A proline at the start of a helix is the most distinctive residue of this site, offering a rigid, nonpolar ring between two asparagines. It belongs to the target, a bacterial GntR family transcriptional regulator, for which an 87-residue minibinder was varied.

Target sequence: MTMLTIDPQSGTPIYLQLMSQIRHAIAMGVFLPGDALPTIRELALQLRVNPNTVAKAIRELEREGVLVTRVGKGSFVSDAAPAQAERDRKDKGKSLASQFGQDMHWLGYDCPSAVKLVEETWEESNHRHD

Starting binder sequence: MDEETRERVKEIIEYLIENPDSEKAEELAEILASYAYDIIDKLEEDDFDENEPLDEKEFRIISFLYDFARGNEFDEEDFEEVLEDLE

The two are predicted to dock like this:
Amino acid sequence: MTMLTIDPQSGTPIYLQLMSQIRHAIAMGVFLPGDALPTIRELALQLRVNPNTVAKAIRELEREGVLVTRVGKGSFVSDAAPAQAERDRKDKGKSLASQFGQDMHWLGYDCPSAVKLVEETWEESNHRHD
Amino acid sequence: MDEETRERVKEIIEYLIENPDSEKAEELAEILASYAYDIIDKLEEDDFDENEPLDEKEFRIISFLYDFARGNEFDEEDFEEVLEDLE
Repeated sequence: MTMLTIDPQSGTPIYLQLMSQIRHAIAMGVFLPGDALPTIRELALQLRVNPNTVAKAIRELEREGVLVTRVGKGSFVSDAAPAQAERDRKDKGKSLASQFGQDMHWLGYDCPSAVKLVEETWEESNHRHD
Repeated sequence: MDEETRERVKEIIEYLIENPDSEKAEELAEILASYAYDIIDKLEEDDFDENEPLDEKEFRIISFLYDFARGNEFDEEDFEEVLEDLE
């Protein structure tokens, strides 16, 4: 288990955080269709969360078609999951761009000048800062 | 988990330990799995505190039920540990 993190103090329900991180892992190609998820016990122990919370997150993802249960095999990433994760990724990008535009407008930028600033700073934003 | 459900779960696990490969064992395993789904359905109706810890025994029992319902395999030692926790 190498990628999931939960912040119990964030104000966001933990099961929603877990759902978001699983969708993100699918969108980034970390989880592929047919991949098995860790057991609920493993997830609950590693994340230090209530197993009821983990089960709720997984059940909601199953209702959405992101995960499927295979009898005798556990929970797996569905074939439909990449398309759903891609839509979520696009929606998030649109939301971030909208917020950026509002903030830049407040600071007095028009669209061309805001875009130019993004272009000028893009490489700095994408350097590893570790 | 209510007392009636606890007793039923205990009875099923005891049977599975003694009769792991019988046709009835498969039927009872499906019933055991259904309790996990009942717990999830009740959570959706209730507002529970996700940050409130379970005691150690309840953590193991609940984790077992969910993973059993999802088809994970368990050996006799696993079943015996859950029985002990149910006491």

All structures and outcomes described here were predicted by a model, and none was tested experimentally. The binder's second and third helices, with the loop between them, lay across that proline, P51, and the neighbouring target surface. Each design was made from, and compared with, the best one so far, called the baseline. Mutated positions always refer to the binder.

## Design 1: positions 59 and 63

The third helix received F to L at position 59 and S to K at position 63. The phenylalanine had rested on target A44, L45 and P51, and the serine against target R41. Predicted affinity fell sharply, and no reliable binding mode emerged. Leucine may have underfilled the hydrophobic patch, or lysine may have been repelled by the arginine.

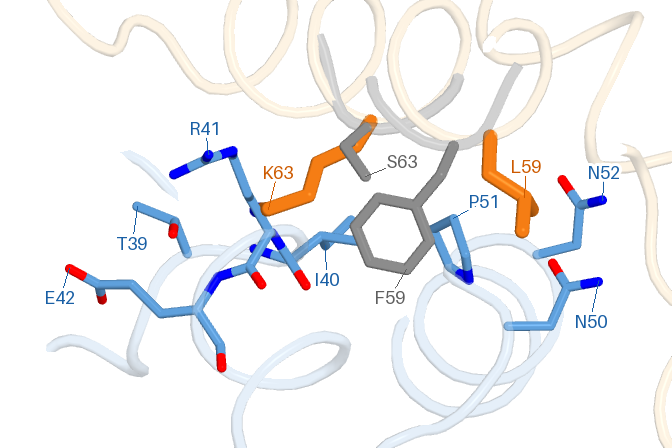
F to L at position 59 and S to K at position 63, laid onto the earlier pose near target R41 and P51, with old side chains gray, new ones orange and target residues blue. Dashes in these pictures mark polar contacts in a single prediction; some don't hold up in repeat predictions, and the text doesn't count them.

## Design 2: position 54

The mutation L to Y at position 54 replaced a loop leucine that touched target N50 and P51. The design came out behind in the prediction and could not be placed with confidence. Tyrosine's hydroxyl may have been poorly accommodated beside the proline.

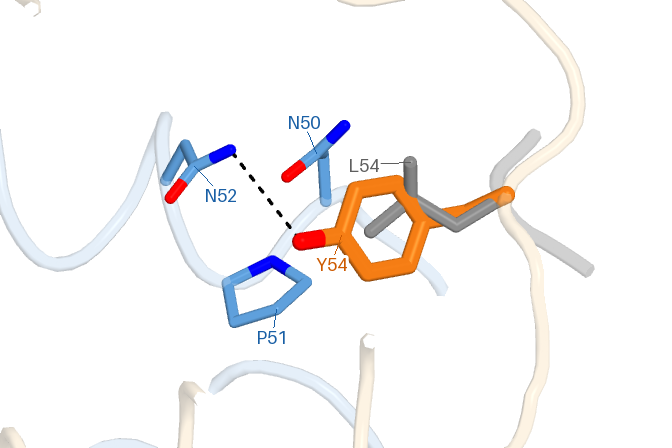
L to Y at position 54, beside target N50, P51 and N52.

## Design 3: positions 43 and 67

L to Y at position 43 was paired with D to N at position 67. The leucine had contacted target N52, while the aspartate lay against target T39 and I40 and hydrogen-bonded to the backbone of target I40 and R41. By the model, binding became much less likely, and the pose was uncertain. A carboxylate suits the exposed backbone amides at a helix start better than asparagine does, although the tyrosine could equally have been responsible.

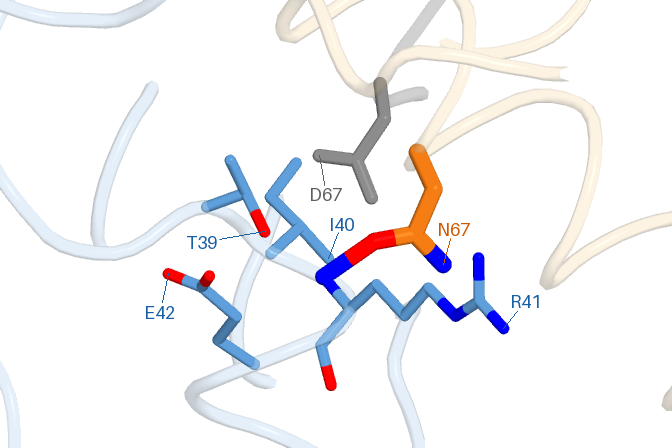
D to N at position 67, near target T39, I40 and R41.

## Design 4: position 70

Here the mutation was R to F at position 70, at the end of the third helix. The arginine had touched target I40 and hydrogen-bonded to target G74 and S75. The modelled interface improved, and this design became the baseline. Phenylalanine nestled among target I40, I58, R59 and E62, while binder D41 gained a salt bridge to target R63. Burying a ring against the isoleucines was probably worth more than the lost hydrogen bonds.

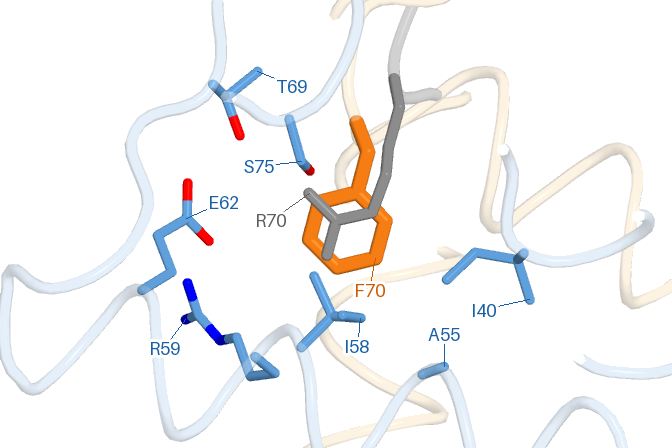
R to F at position 70, among target I40, I58, R59 and E62.

## Design 5: positions 40 and 66

This design combined I to V at position 40 with Y to L at position 66. The isoleucine had covered target A55 and R59; the tyrosine had spanned target I40, P51, N52 and A55, hydrogen-bonding to the asparagine. The result was inferior by the score. Valine no longer reached target A55, and leucine lost target N52 altogether. Either loss could explain the decline.

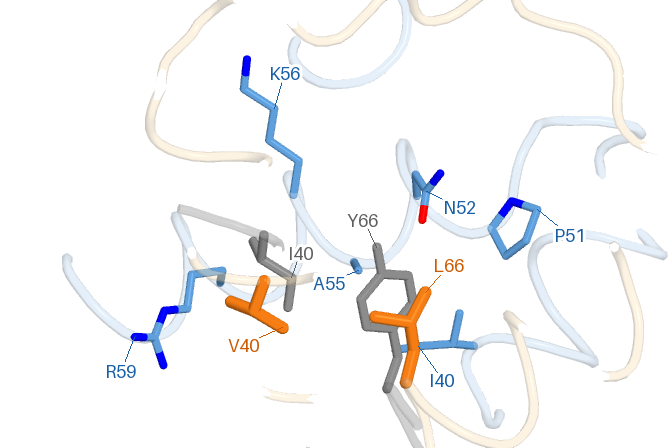
Y to L at position 66 and I to V at position 40, with target I40, P51, N52, A55 and R59.

## Design 6: positions 43 and 75

L to I at position 43 altered a contact with target N52, and D to T at position 75 changed a loop residue with no lasting target contact. Predicted affinity held steady, so the baseline was retained. Isoleucine kept the contact and also reached target K56, while binder E44 lost its salt bridge to target R63. A similarly sized aliphatic residue seemed acceptable here.

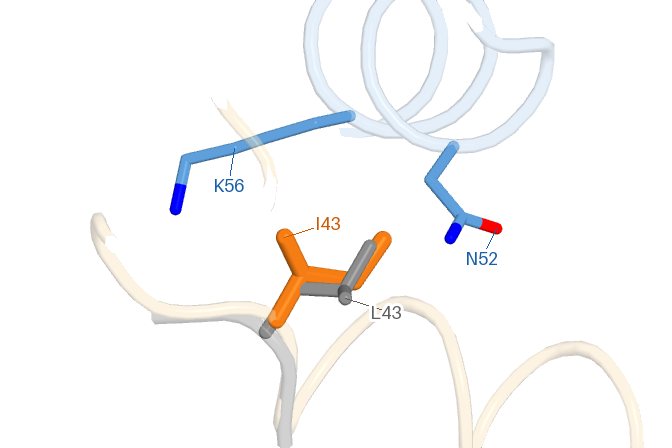
L to I at position 43, beside target N52 and K56.

## Design 7: positions 41 and 43

The second helix took D to Y at position 41 and L to A at position 43. The aspartate had formed salt bridges with target R59 and R63, and the leucine had leaned on target N52. The modelled interface deteriorated severely, leaving no dependable pose. Tyrosine may have crowded the arginines, or alanine may have left a gap.

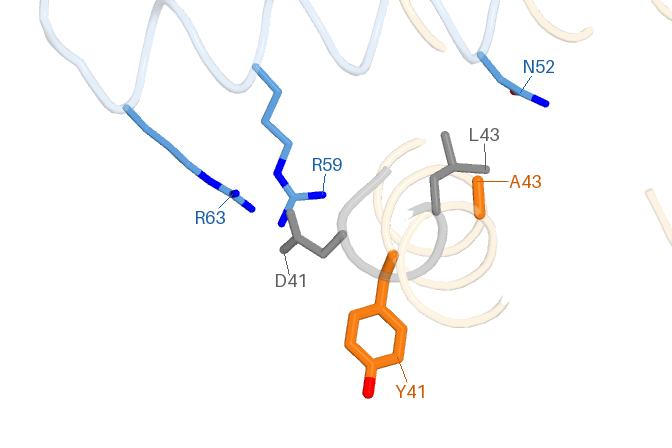
D to Y at position 41 and L to A at position 43, near target N52, R59 and R63.

## Design 8: positions 40 and 54

I to F at position 40 accompanied L to Y at position 54. The original residues had touched target A55 and R59, and target N50 and P51, respectively. This design came out far behind in the prediction, without a credible placement. The tyrosine had already been unfavourable alone, on an earlier baseline, and a ring at position 40 may have added crowding.

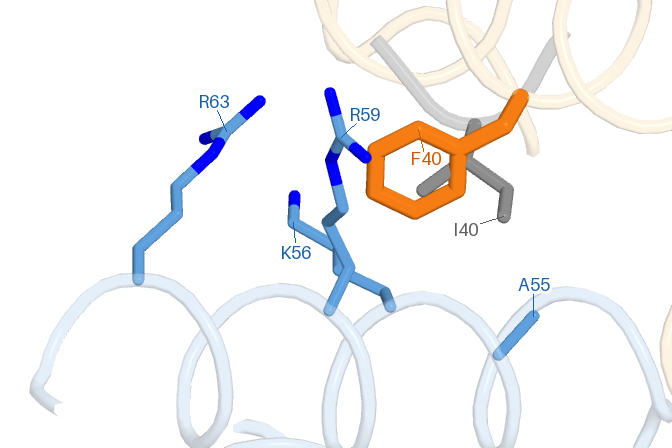
I to F at position 40, facing target A55, K56 and R59.

## Design 9: position 54

The leucine over target N50 and P51 was changed by L to F at position 54. The design was about as likely to bind as the baseline, by the model, and was not adopted. Phenylalanine preserved both contacts. A ring could therefore fit, which suggested that tyrosine's difficulty lay in its hydroxyl, although the baselines were not identical.

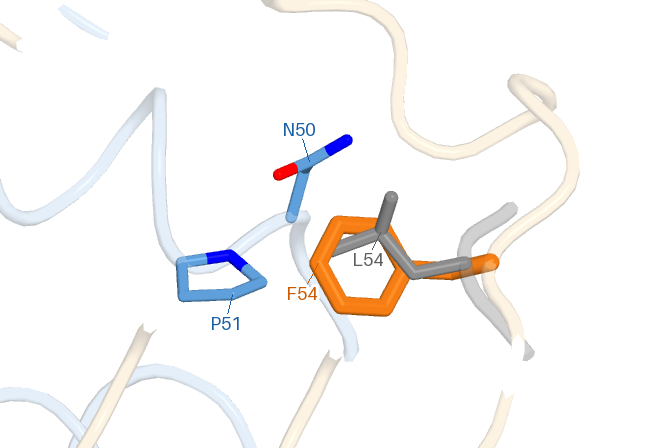
L to F at position 54, against target N50 and P51.

## Design 10: position 41

D to E at position 41 lengthened the acid that paired with target R59 and R63. The prediction hardly moved, and the baseline stood. Glutamate made no persistent target contact, implying that these salt bridges contributed little, perhaps because water competes well for exposed charges.

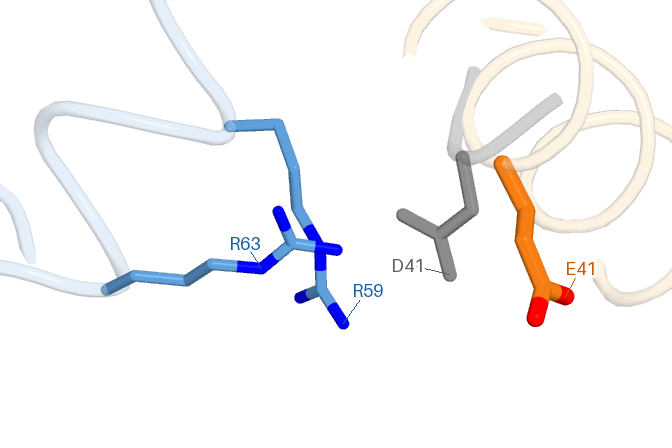
D to E at position 41, near target R59 and R63.

## Design 11: positions 44 and 85

E to M at position 44 came with D to A at position 85, which had no regular contact with the target. The glutamate had touched target K56 and paired with target R63, but sat near the like charge of target E60. The design was level with the baseline by the score and was set aside. Methionine lay along target K56 and E60, so relief of repulsion may have offset the lost salt bridge.

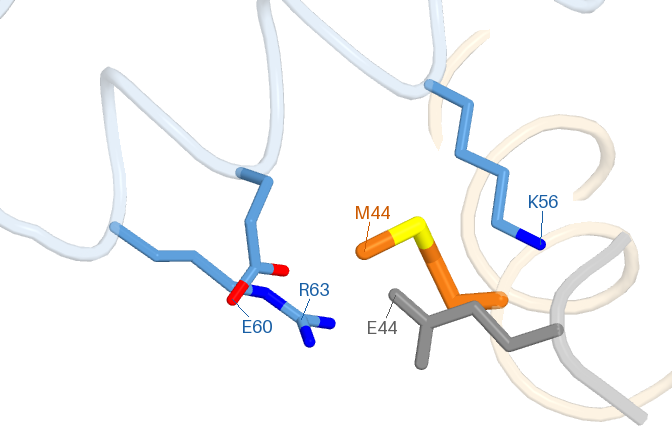
E to M at position 44, with target K56, E60 and R63.

## Design 12: positions 44 and 62

E to M at position 44 was now combined with I to R at position 62. The glutamate had lain among target K56, E60 and R63, whereas the isoleucine only grazed target P51 and N52. Predicted affinity rose, and both mutations entered the baseline. Methionine contacted target K56, R59, E60 and R63, and arginine hydrogen-bonded to target N52. Methionine had brought no gain in the previous design, so the arginine or the combination probably mattered.

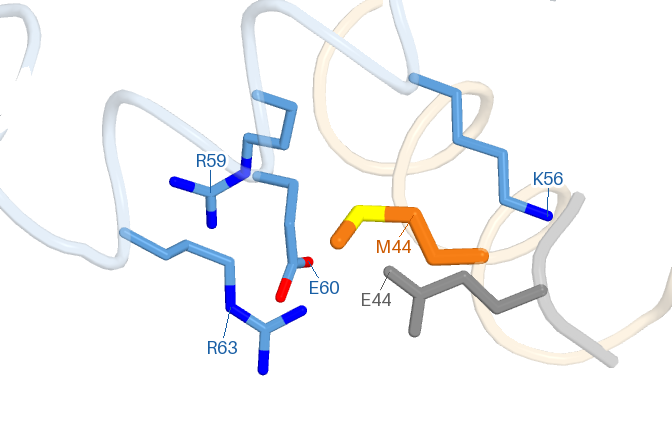
E to M at position 44, among target K56, R59, E60 and R63.

## Design 13: position 50

The mutation E to L at position 50 replaced a loop glutamate that touched target P13 and I14 and hydrogen-bonded to target T53 and the backbone of target I14 and Y15. The model judged this design less likely to bind. Leucine settled against target T53 and K56, with a backbone hydrogen bond to the threonine, but abandoned the other partners. This polar spot apparently preferred a side chain able to accept hydrogen bonds.

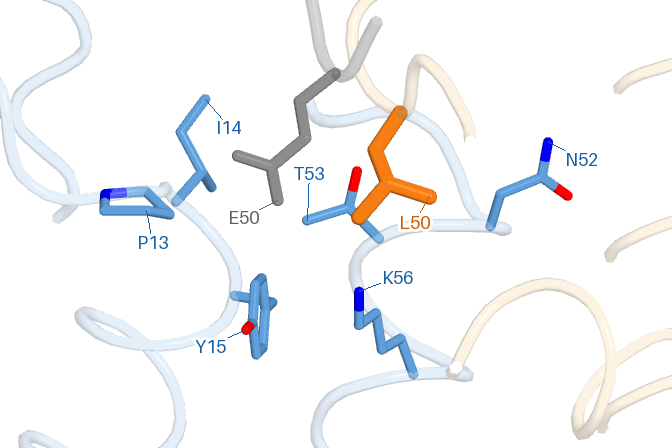
L in place of E at position 50, near target P13, I14, Y15, T53 and K56.

## Design 14: position 54

L to E at position 54 substituted an acid for the leucine on target N50 and P51. Predicted affinity dropped steeply, and the model found no convincing arrangement. Removing water from a carboxylate is costly, and the proline ring presumably offered nothing in return.

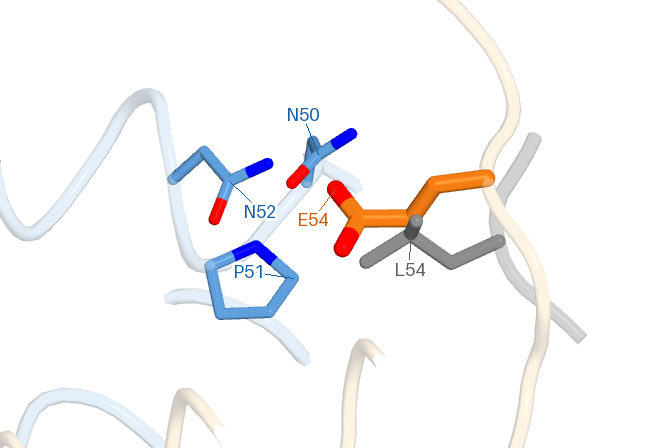
L to E at position 54, laid onto the earlier pose beside target N50, P51 and N52.

## Design 15: positions 54 and 70

L to V at position 54 was made together with F to L at position 70. The leucine had contacted target N50 and P51, and the phenylalanine target I40, A55, I58 and R59. The modelled interface deteriorated. Valine fell short of target P51, and the new leucine retained only target I40 and I58. Both smaller residues covered less surface, though their effects could not be separated.

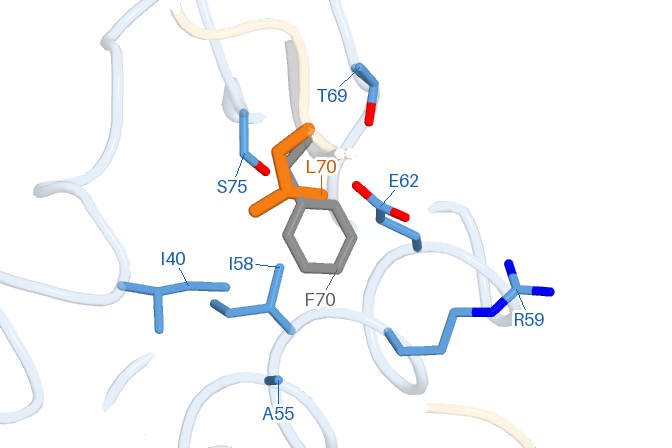
F to L at position 70, with target I40, A55, I58 and R59.

## Design 16: positions 41 and 62

D to E at position 41 and R to K at position 62 both conserved charge. The aspartate had paired with target R59, and the arginine had hydrogen-bonded to target N52. Neither design led in the prediction, so the baseline remained. Glutamate bridged target R59 and R63, while lysine merely brushed target P51 and N52. Either the arginine's hydrogen bond was dispensable or the added salt bridge compensated.

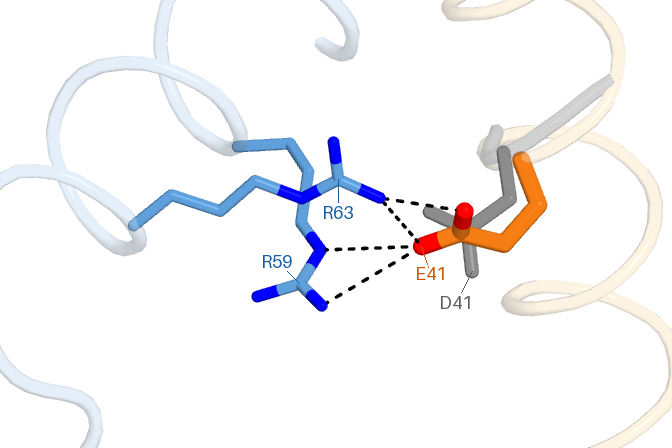
D to E at position 41, facing target R59 and R63.

## Design 17: position 46

D to N at position 46 neutralised a loop residue that had no consistent target partner. Predicted affinity was essentially unchanged, and the mutation was not kept. Asparagine made only glancing contact with target K56, as might be expected at the rim of an interface.

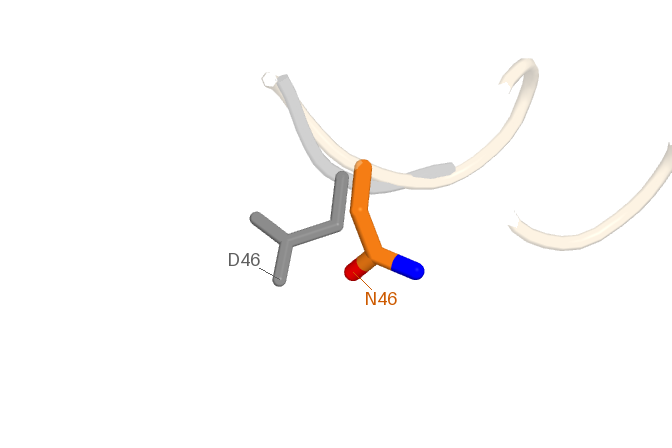
D to N at position 46, with no target residue near enough to be drawn.

## Design 18: positions 70 and 73

F to D at position 70 was joined by E to L at position 73. The ring had sat among target I40, A55, I58 and R59, and the glutamate beside target G72. The design was far inferior by the score and had no trustworthy pose. A charge in the hydrophobic pocket was the likelier cause, but the leucine was not tested alone.

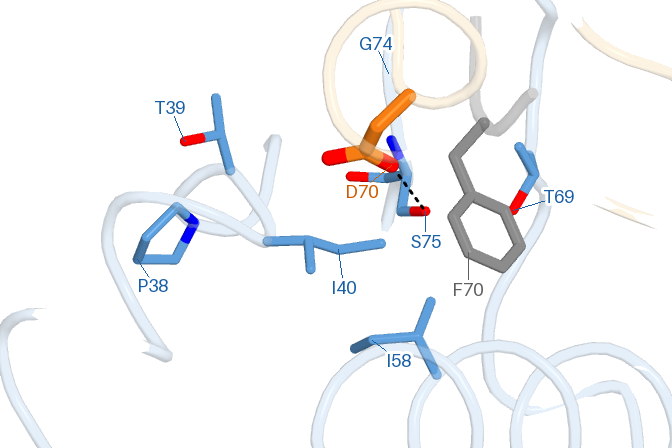
F to D at position 70, near target I40, I58, T69 and S75.

## Design 19: positions 48 and 73

Two loops were altered, by F to I at position 48 and E to K at position 73. The phenylalanine had lain on target N52, T53 and K56, and the glutamate against target G72. This design came out ahead in the prediction and became the baseline. Isoleucine made no stable target contact, while lysine still touched target G72. Binder D46 gained a salt bridge to target K56, and binder E50 gained backbone hydrogen bonds to target N50 and N52, although binder D41 lost target R59. Removing the ring may have let its loop resettle, but neither mutation could be credited alone.

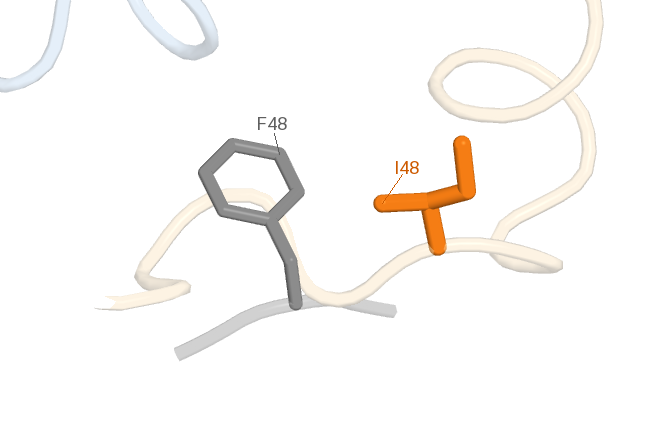
F to I at position 48, with the old binder laid onto the new pose and no target residue close enough to be drawn.

## What the predictions favoured

Design 19 was the best overall, with a confidently modelled interface and a predicted affinity far above that of the start. It carried M44, I48, R62, F70 and K73.

Final binder sequence: MDEETRERVKEIIEYLIENPDSEKAEELAEILASYAYDIIDKLMEDDIDENEPLDEKEFRIRSFLYDFAFGNKFDEEDFEEVLEDLE

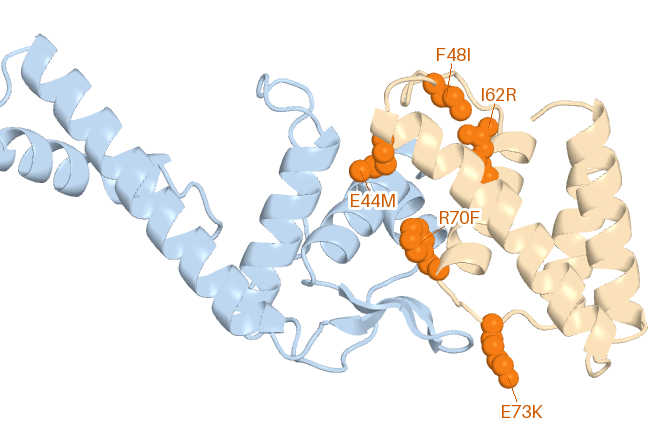
The final complex, with the target pale blue, the binder pale orange and side chains differing from the start as orange spheres.

The predictions favoured nonpolar cover in two places: phenylalanine at binder position 70, in the pocket by target I40 and I58, and leucine or phenylalanine at position 54, over target P51. Binder I40, L43, F59, S63, Y66 and D67 completed the core, with isoleucine also tolerated at position 43. The evidence for these came only from paired mutations.

Among polar contacts, the predictions favoured an acceptor such as glutamate at binder position 50, near target T53. Arginine or lysine at position 62 was acceptable alongside methionine at position 44, whereas salt bridges to target R59 and R63 appeared expendable. The changes to avoid, by the model, were tyrosine or an acid at position 54, leucine at position 50 and, less certainly, a charge at position 70 or smaller residues in the core.